Side-chain swaps in a nanobody against a heme NO-binding domain

The target was a heme NO-binding domain-containing protein from Flavobacteriales, possibly represented here by a single domain.

Target sequence: MKGVVFVEILEMVEEVFGMAKADEIIQGANLPHGGAYTAVGTYPHEEAVNILVSANKVTGVEIPVMLNQFGHHLFGVFAKGYPAFFEGMAHPFDLLEKVDDYIHIEVLKLYPDAQLPRFDHEREDNVLRLTYISPRQMSSLAEGLIEASAKHFNVPLDIQMRTLDSDGSRVLFILTSPK

The binder was a 126-residue nanobody, numbered sequentially rather than by an antibody scheme.

Starting sequence: DVQLVESGGGLVQAGGSLRLSCAASGFTFGFNWMYWGRQAPGKGREWVSGINVSGGLKAYASSVKGRFTISRDNAKNTLYLQMNNLKPEDTALYYCVKNKQGYLRIDFESDDYDYWGQGTQVTVSS

Predicted structure:
């Protein structure tokens, strides 16, 4: 896992909990280098799990809540870093209908063996049905990205979630735009 | 201007229940995490509960987990707190809270100060 992901996780933890709690969380995660990540470095993904588990132990905040917030954080990083991707878009549905193609094109160029989430979409008028499909069960991160996209375009969405599989590998988001 | 107006407080016997409401205006309610905080007499402010923008994810302080339920109605711009099995130590002024940036924040003691309503008093008699 790239060090930039860990830098962003730790930044999110500090924003959510403040500096004192963030320091306690980092120490409790038992990281080999004390949380000193470089953006260009490569580190075990278990260290990200350890940070989130430590945050849960220290604060009582559940991991899905933190994943949702990380989705908001990552959206901000993407919007700032890739403004050309948003060109010609005026509505969060414009973005969300393209997210599956973008993830598969760009991530598979770098990591051909990656197990990526899939997003099937079906739009009818002001309703977008977005189906999250992944063995990694990270629908809370996906919800965070959806919520952040609505805020980015200044279009409030009604977001309803329906777990389709008992293990959370398939989640339906029913998104209703006010217009 | 941000306005947060709490209601539903009162006097209740231990083991009883109350439902708090917060009417919100002056910002886009559906873009914001929303919170309940409280302040007992002679104590600092305490984070109680938070809810994400869709209402699907909820967080609670350990002292209230299992007894309190946060909810929201984005169509009515209203935040709720259902309080069950109330204890004398739950006696406090309860506040509806929004952070300035609208994202999750749990540290109420930072200089990144949230907006707080006037509060509604909850008093639990033994």
């Amino acid at each position: 896992m790239k060090g930039v992901v860990f830098v962003e996780i730790l930044e999110m933890v500090e924003e959510v909990f403040g500096m004192a709690k963030a320091d306690e969380i980092i120490q409790g995660a038992n990281l080999p280098h004390g949380g000193a990540y470089t953006a260009v470095g490569t580190y075990p993904h278990e260290e990200a799990v350890n940070i989130l588990v430590s945050a849960n132990k220290v604060t009582g905040v559940e991991i899905p809540v933190m994943l949702n917030q990380f989705g908001h954080h990552l959206f901000g990083v993407f919007a700032k870093g890739y403004p050309a991707f948003f060109e010609g878009m005026a509505h969060p549905f414009d973005l969300l209908e393209k997210v599956d193609d973008y993830i598969h094109i760009e991530v598979l160029k770098l990591y051909p063996d990656a197990q990526l989430p899939r997003f099937d979409h079906e739009r009818e008028d002001n309703v977008l049905r977005l189906t999250y499909i992944s063995p990694r069960q990270m629908s809370s991160l996906a919800e965070g990205l959806i919520e952040a996209s609505a805020k980015h375009f200044n279009v409030p969405l009604d977001i309803q979630m329906r777990t389709l599989d008992s293990d959370g590998s398939r989640v339906l988001f029913i998104l209703t735009s006010p217009k | 201007d941000v306005q947060l107006v709490e209601s539903g407080g009162g006097l209740v016997q231990a083991g009883g229940s109350l439902r708090l409401s917060c009417a919100a205006s002056g910002f886009t309610f559906g873009f914001n995490w929303m919170y309940w905080g409280r302040q007992a007499p002679g104590k600092g402010r305490e984070w109680v509960s938070g809810i994400n923008v869709s209402g699907g994810l909820k967080a609670y302080a350990s002292s209230v987990k299992g007894r309190f339920t946060i909810s929201r109605d984005n169509a009515k711009n209203t935040l709720y707190l259902q309080m069950n099995n109330l204890k004398p130590e739950d006696t406090a002024l309860y506040y509806c809270v929004k952070n300035k940036q609208g994202y999750l924040r749990i540290d109420f003691e930072s200089d990144d100060y949230d907006y707080w309503g006037q509060g509604t008093q909850v008093t639990v008699s033994s």

The site on the target combined helices and loops, taking in E15 to G18, G60 to H72, and E143 to I159. It offered nonpolar patches, several acidic side chains and a lysine, K151. The nanobody's CDR3 loop lay mainly against target V16, F17 and Q69, its CDR2 against the V65 region, E143 and E147, and its CDR1 mainly against A150 to P156.

Every structure described here, and every gain, loss or lack of effect, was a computational estimate rather than a measurement. Each step began from the best design so far and was compared with it.

Step 1 made the swap V53R in CDR2, and predicted binding was sharply reduced. The binder's valine had packed on target E147. Arginine might seem a natural partner for a glutamate, but no reliable model of the complex emerged. Its long side chain may not have fitted a place suited to a compact one. The valine stayed.

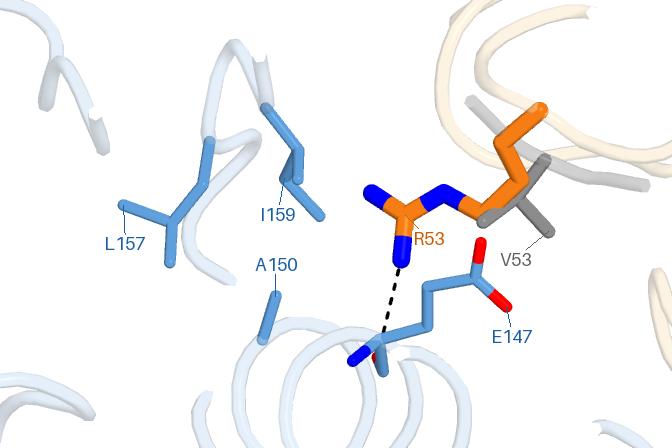
V53R beside target E147, A150, L157 and I159, with the old side chain in gray, the new one in orange and target residues in blue. Throughout, dashed lines are the polar contacts of just the one model drawn; the text goes by what most predictions agree on, which may be fewer bonds.

Step 2 tried S54K, also in CDR2, which was predicted to weaken binding. The serine had hydrogen-bonded to target E143, whereas the lysine rested against target I159 and formed no salt bridge. Binder Y103 gained contact with target Q69, but hydrogen bonds from binder N52 to target E143 and binder K65 to the target G60 backbone disappeared. The longer side chain probably disturbed this polar arrangement, and it was dropped.

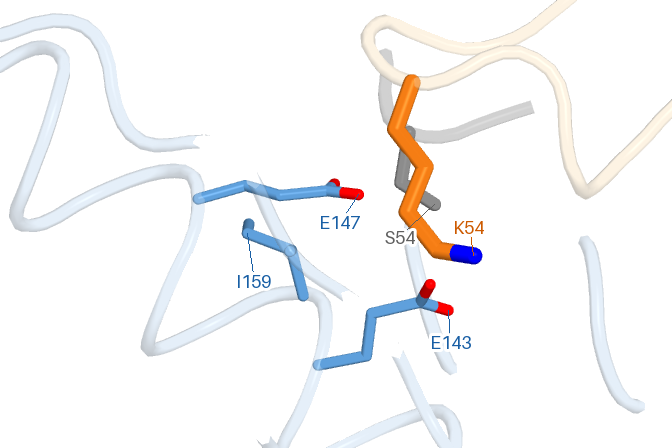
S54K with target E143, E147 and I159.

Step 3 introduced D107N in CDR3 and left predicted binding essentially unchanged. The aspartate had touched target F17. The asparagine kept that contact, added target G18 and made a backbone-to-backbone hydrogen bond with target V16. These additions brought no clear benefit, and the negative charge seemed dispensable. The swap was not adopted.

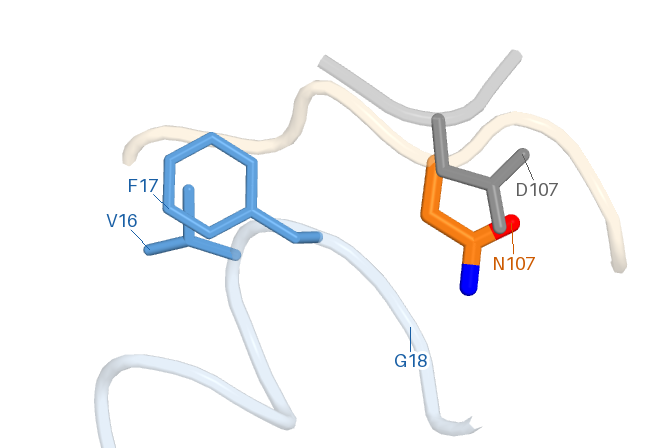
D107N with target V16, F17 and G18.

Step 4 combined S54N, F108L and D112E, and the result was predicted to bind better. In CDR2, asparagine preserved the serine's hydrogen bond to target E143, as its short polar side chain is equipped to do. The two CDR3 positions had no steady contact with the target before or after. These contacts did not explain the gain, and no single swap could be credited. All three were carried forward in the new best design so far.

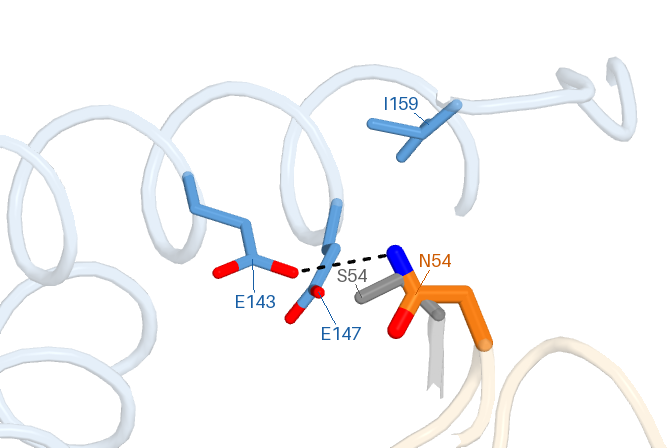
S54N with target E143, E147 and I159.

Step 5 brought together N52R, I106F and D107L, which were predicted to destabilize the complex severely. N52 in CDR2 had hydrogen-bonded to target E143 and E147. In the best design so far, I106 and D107 both made backbone hydrogen bonds with target V16, with I106 against target V16 and F17, and D107 against target G18. The variant could not be placed with confidence, so the cause remained unclear. It was discarded.

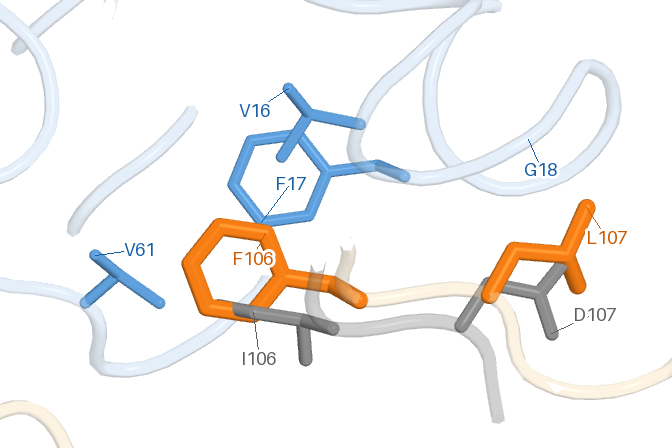
I106F and D107L with target V16, F17, G18 and V61.

Step 6 applied V53N, K58Q and D107F, and the design was far inferior by the score. Binder position 53 still touched target E147, and position 58 in CDR2 still only grazed target V65. F107 lay on target V16, F17 and G18 but lacked the aspartate's backbone hydrogen bond to V16. That loss or the more polar residue at 53 could have contributed. None of the swaps was kept.

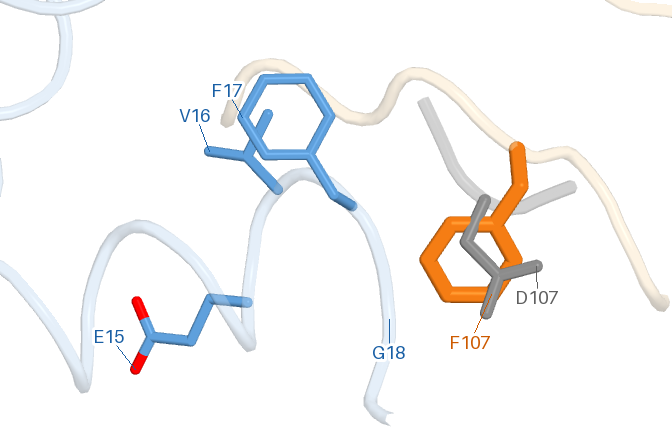
D107F with target E15, V16, F17 and G18.

Step 7 tested V53S, which was predicted to bind worse. Serine hardly reached target E147, where valine had packed against it. A glutamate has a nonpolar stem as well as a charged tip, and valine may have covered that stem well. With arginine also disfavored, a compact nonpolar side chain looked the best fit, and valine remained.

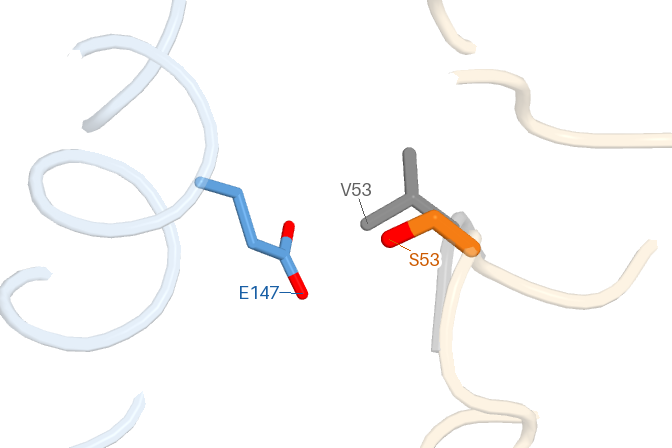
V53S with target E147.

Step 8 made the swap R105S in CDR3, and predicted binding was greatly reduced. The arginine had hydrogen-bonded to the backbone of target E15, while the serine only brushed target E15 and V16. Packing on target Q69 also passed from binder L104 to Y103. Arginine's reach and hydrogen-bonding tip probably helped to hold the loop in position, so losing them affected its neighbors too. The swap was rejected.

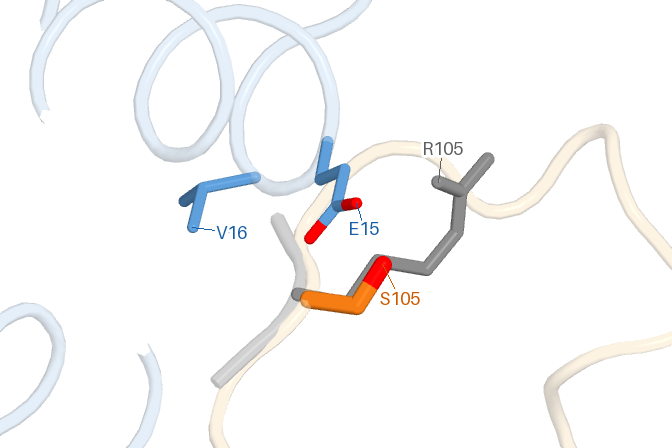
R105S with target E15 and V16.

Step 9 combined F31Y, L57I and R105K, and these were predicted to weaken binding drastically. F31 in CDR1 had covered target A150, K151, N154, V155 and P156. L57 in CDR2 had rested on target P64, V65 and N68, and R105 had bonded to the target E15 backbone. Each swap was chemically conservative, yet together they left no dependable binding arrangement to inspect. All were dropped.

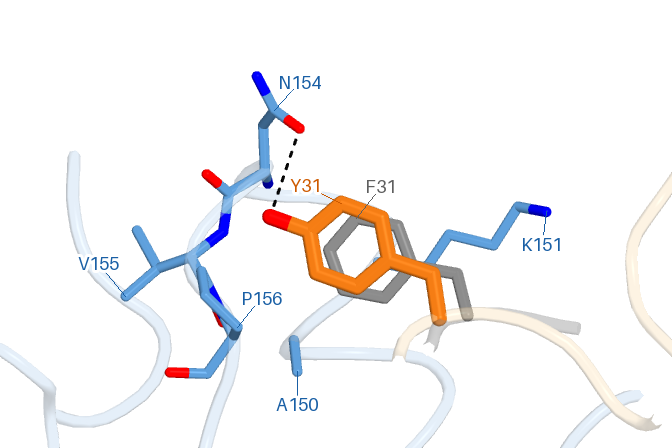
F31Y with target A150, K151, N154, V155 and P156.

Step 10 introduced I106P in CDR3, which was predicted to destabilize the complex markedly. Proline still lay against target V16 and F17, but the backbone hydrogen bonds from binder 106 and 107 to V16 both vanished. Binder L104 also left target V16 and D107 left target G18, although Y103 gained target Q69. Proline has no backbone NH and restricts the chain's shape, either of which could have broken the pairing. Isoleucine stayed.

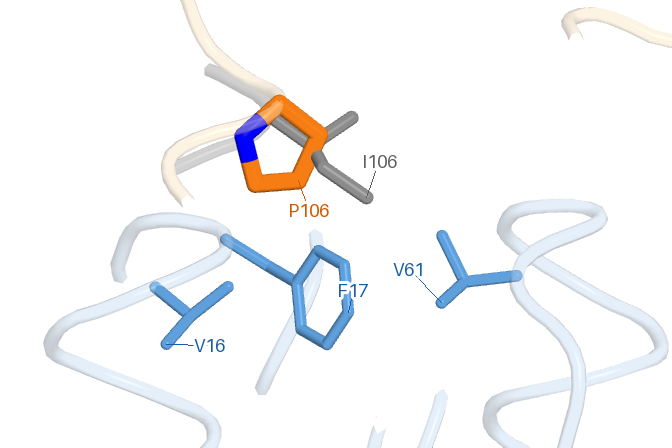
I106P with target V16, F17 and V61.

Step 11 tried I106F alone, and it was inferior by the score. Phenylalanine kept the backbone bond to target V16 and the packing on V16 and F17, and it also reached target V61. However, neighboring binder D107 lost its own backbone bond to V16. The ring may have nudged the loop out of line, suggesting that backbone pairing mattered more than extra nonpolar contact. It was not kept.

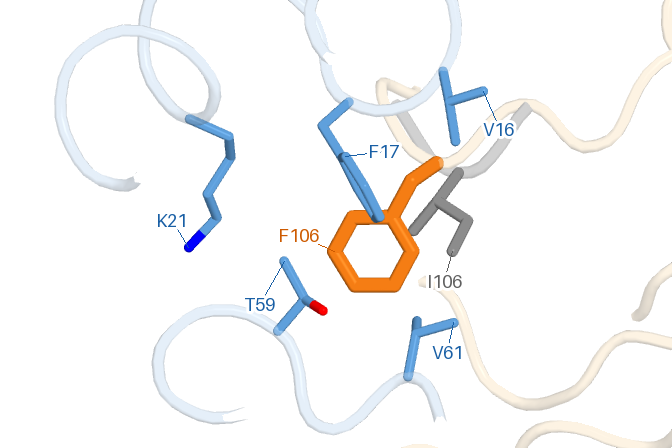
I106F with target V16, F17 and V61.

Step 12 applied L57N, G102W and L104W, giving a design predicted to bind much worse. L57 had sat on the target P64, V65 and N68 patch. In CDR3, G102 had just skimmed target K151, while L104 had packed on target V16 and Q69 and bonded to Q69 through its backbone. No trustworthy placement resulted. Crowding by the tryptophans and lost nonpolar packing at 57 were both plausible causes, and the set was discarded.

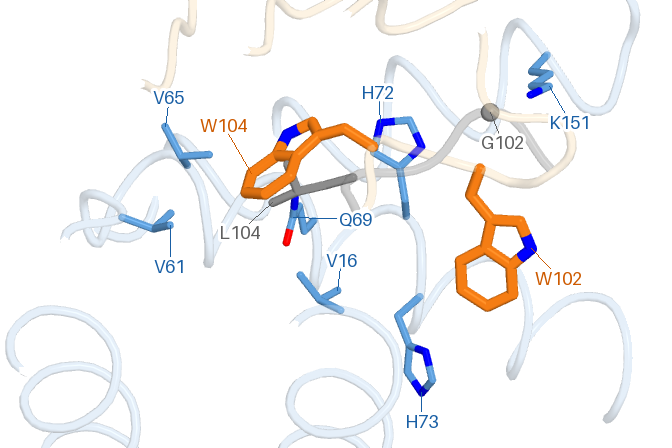
L104W and G102W with target V16, V65, Q69, H72 and K151.

Step 13 made the swap F31T in CDR1, and predicted binding was improved. Threonine kept contact with target A150, K151 and P156 but gave up N154 and V155. Binder T28 now hydrogen-bonded to target N154 and packed on P156, and binder N32 hydrogen-bonded to target K151. Hydrogen bonds from binder N54 to target E143 and from the binder Q101 backbone to target K151 were lost. Removing the ring apparently let more of CDR1 settle onto the target. This became the best design so far.

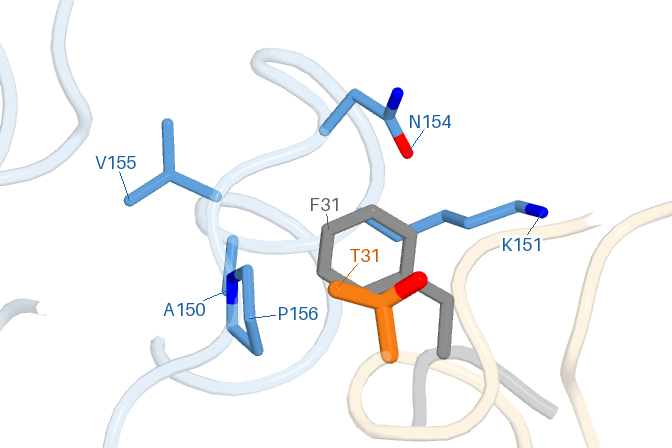
F31T with target A150, K151, N154, V155 and P156.

Step 14 tested N32K in CDR1, which was predicted to weaken binding. The asparagine's hydrogen bond to target K151 gave way to simple packing between the lysines. Binder Q101 regained its backbone bond to K151, and binder K98 no longer sat near that like charge, but these changes evidently did not compensate. A neutral hydrogen-bond acceptor probably suited K151 better than another positive charge. Asparagine was retained.

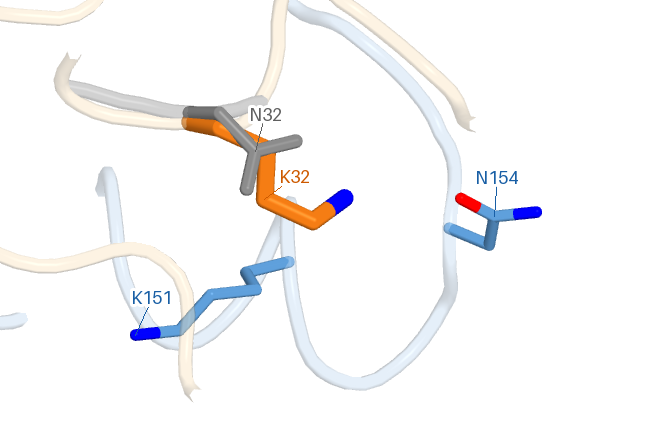
N32K with target K151 and N154.

Step 15 introduced G30L in CDR1, with no appreciable change in predicted binding. Glycine had scarcely touched target P156, whereas leucine packed on target P156 and L157. In exchange, binder T31 lost contact with P156, and binder N54 lost a hydrogen bond it had been making to the target L157 backbone. Gains and losses seemed to cancel, and glycine stayed.

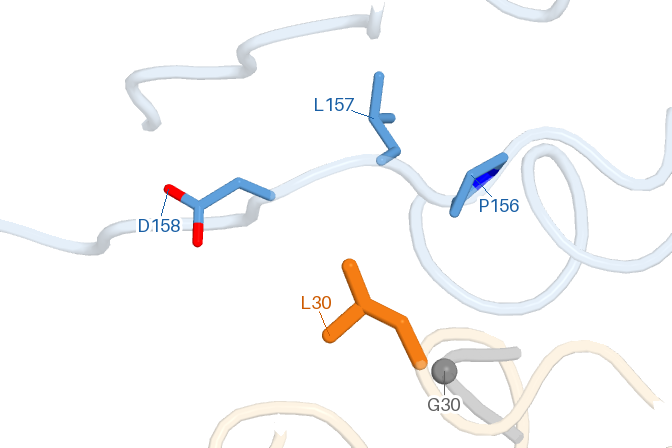
G30L with target P156, L157 and D158.

Step 16 combined W33I, V53Q and I106P, and predicted binding was heavily reduced. W33 in CDR1 had packed on target V65 and N68 and hydrogen-bonded to target N68 and E147, but isoleucine merely grazed target H72. Q53 touched target E147 and bonded to its backbone, while P106 kept only faint contact with target V16. The nanobody shifted, and its L57 came off target P64 and V65. Since I106P had been costly alone, the other swaps could not be judged separately. None was adopted.

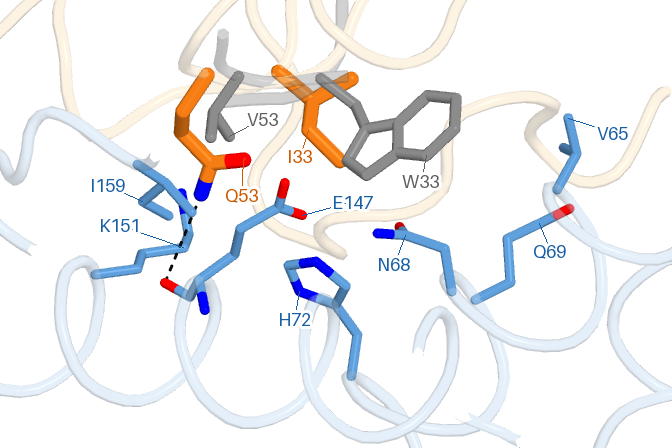
W33I and V53Q with target V65, N68, H72 and E147.

Step 17 tried L57W in CDR2, and it was far inferior by the score. Leucine had fitted against target P64, V65 and N68, but tryptophan yielded no convincing model of the complex. Both are hydrophobic, so the large, rigid ring was the likely problem. Leucine remained.

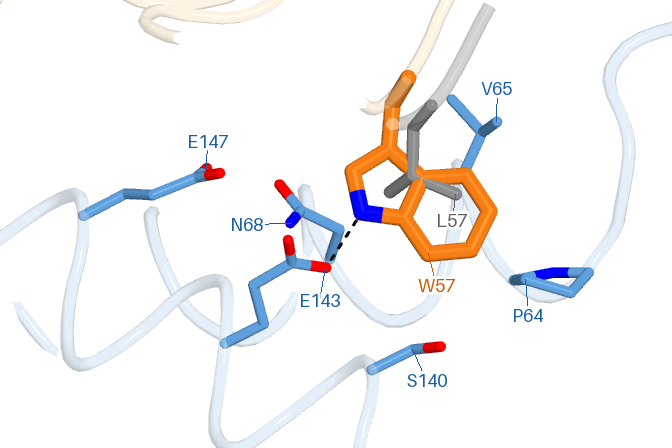
L57W with target P64, V65 and N68.

The best design overall came from step 13 and carried F31T, S54N, F108L and D112E. It was predicted to bind far better than the starting nanobody, and its interface was modelled with confidence.

Final sequence: DVQLVESGGGLVQAGGSLRLSCAASGFTFGTNWMYWGRQAPGKGREWVSGINVNGGLKAYASSVKGRFTISRDNAKNTLYLQMNNLKPEDTALYYCVKNKQGYLRIDLESDEYDYWGQGTQVTVSS

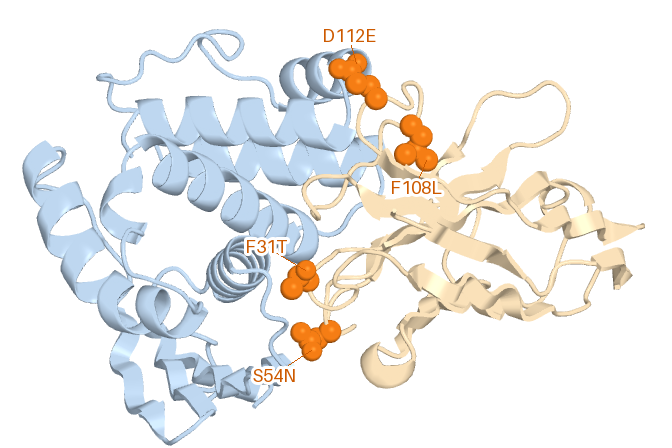
The whole final complex, with the target in pale blue, the binder in pale orange and side chains differing from the start as orange spheres.

Against this target, the predictions favored a CDR3 whose backbone paired with target V16 at binder positions 106 and 107. Isoleucine suited 106, aspartate and asparagine were comparable at 107, and arginine at 105 reached the target E15 backbone. Binder Y103 and L104 met target H72 and Q69, though neither was tested alone.

In CDR1, the predictions favored threonine over phenylalanine at 31, with T28 meeting target N154 and a neutral N32 bonding to target K151. In CDR2, they favored compact valine at 53 against target E147, a short polar residue at 54, and leucine at 57 on the target P64, V65 and N68 patch. Binder N52 bonded to target E143 and E147, W33 linked target N68 and E147, and framework K65 formed a salt bridge with target E62, although their individual contributions were not isolated.

The predictions argued against proline or phenylalanine at binder 106, tryptophan at 57, serine at 53 or 105, and added positive charges at 32, 53 or 54, even where target glutamates lay nearby. Throughout, they favored side chains that fitted and left room for their neighbors' hydrogen bonds over those that simply added bulk.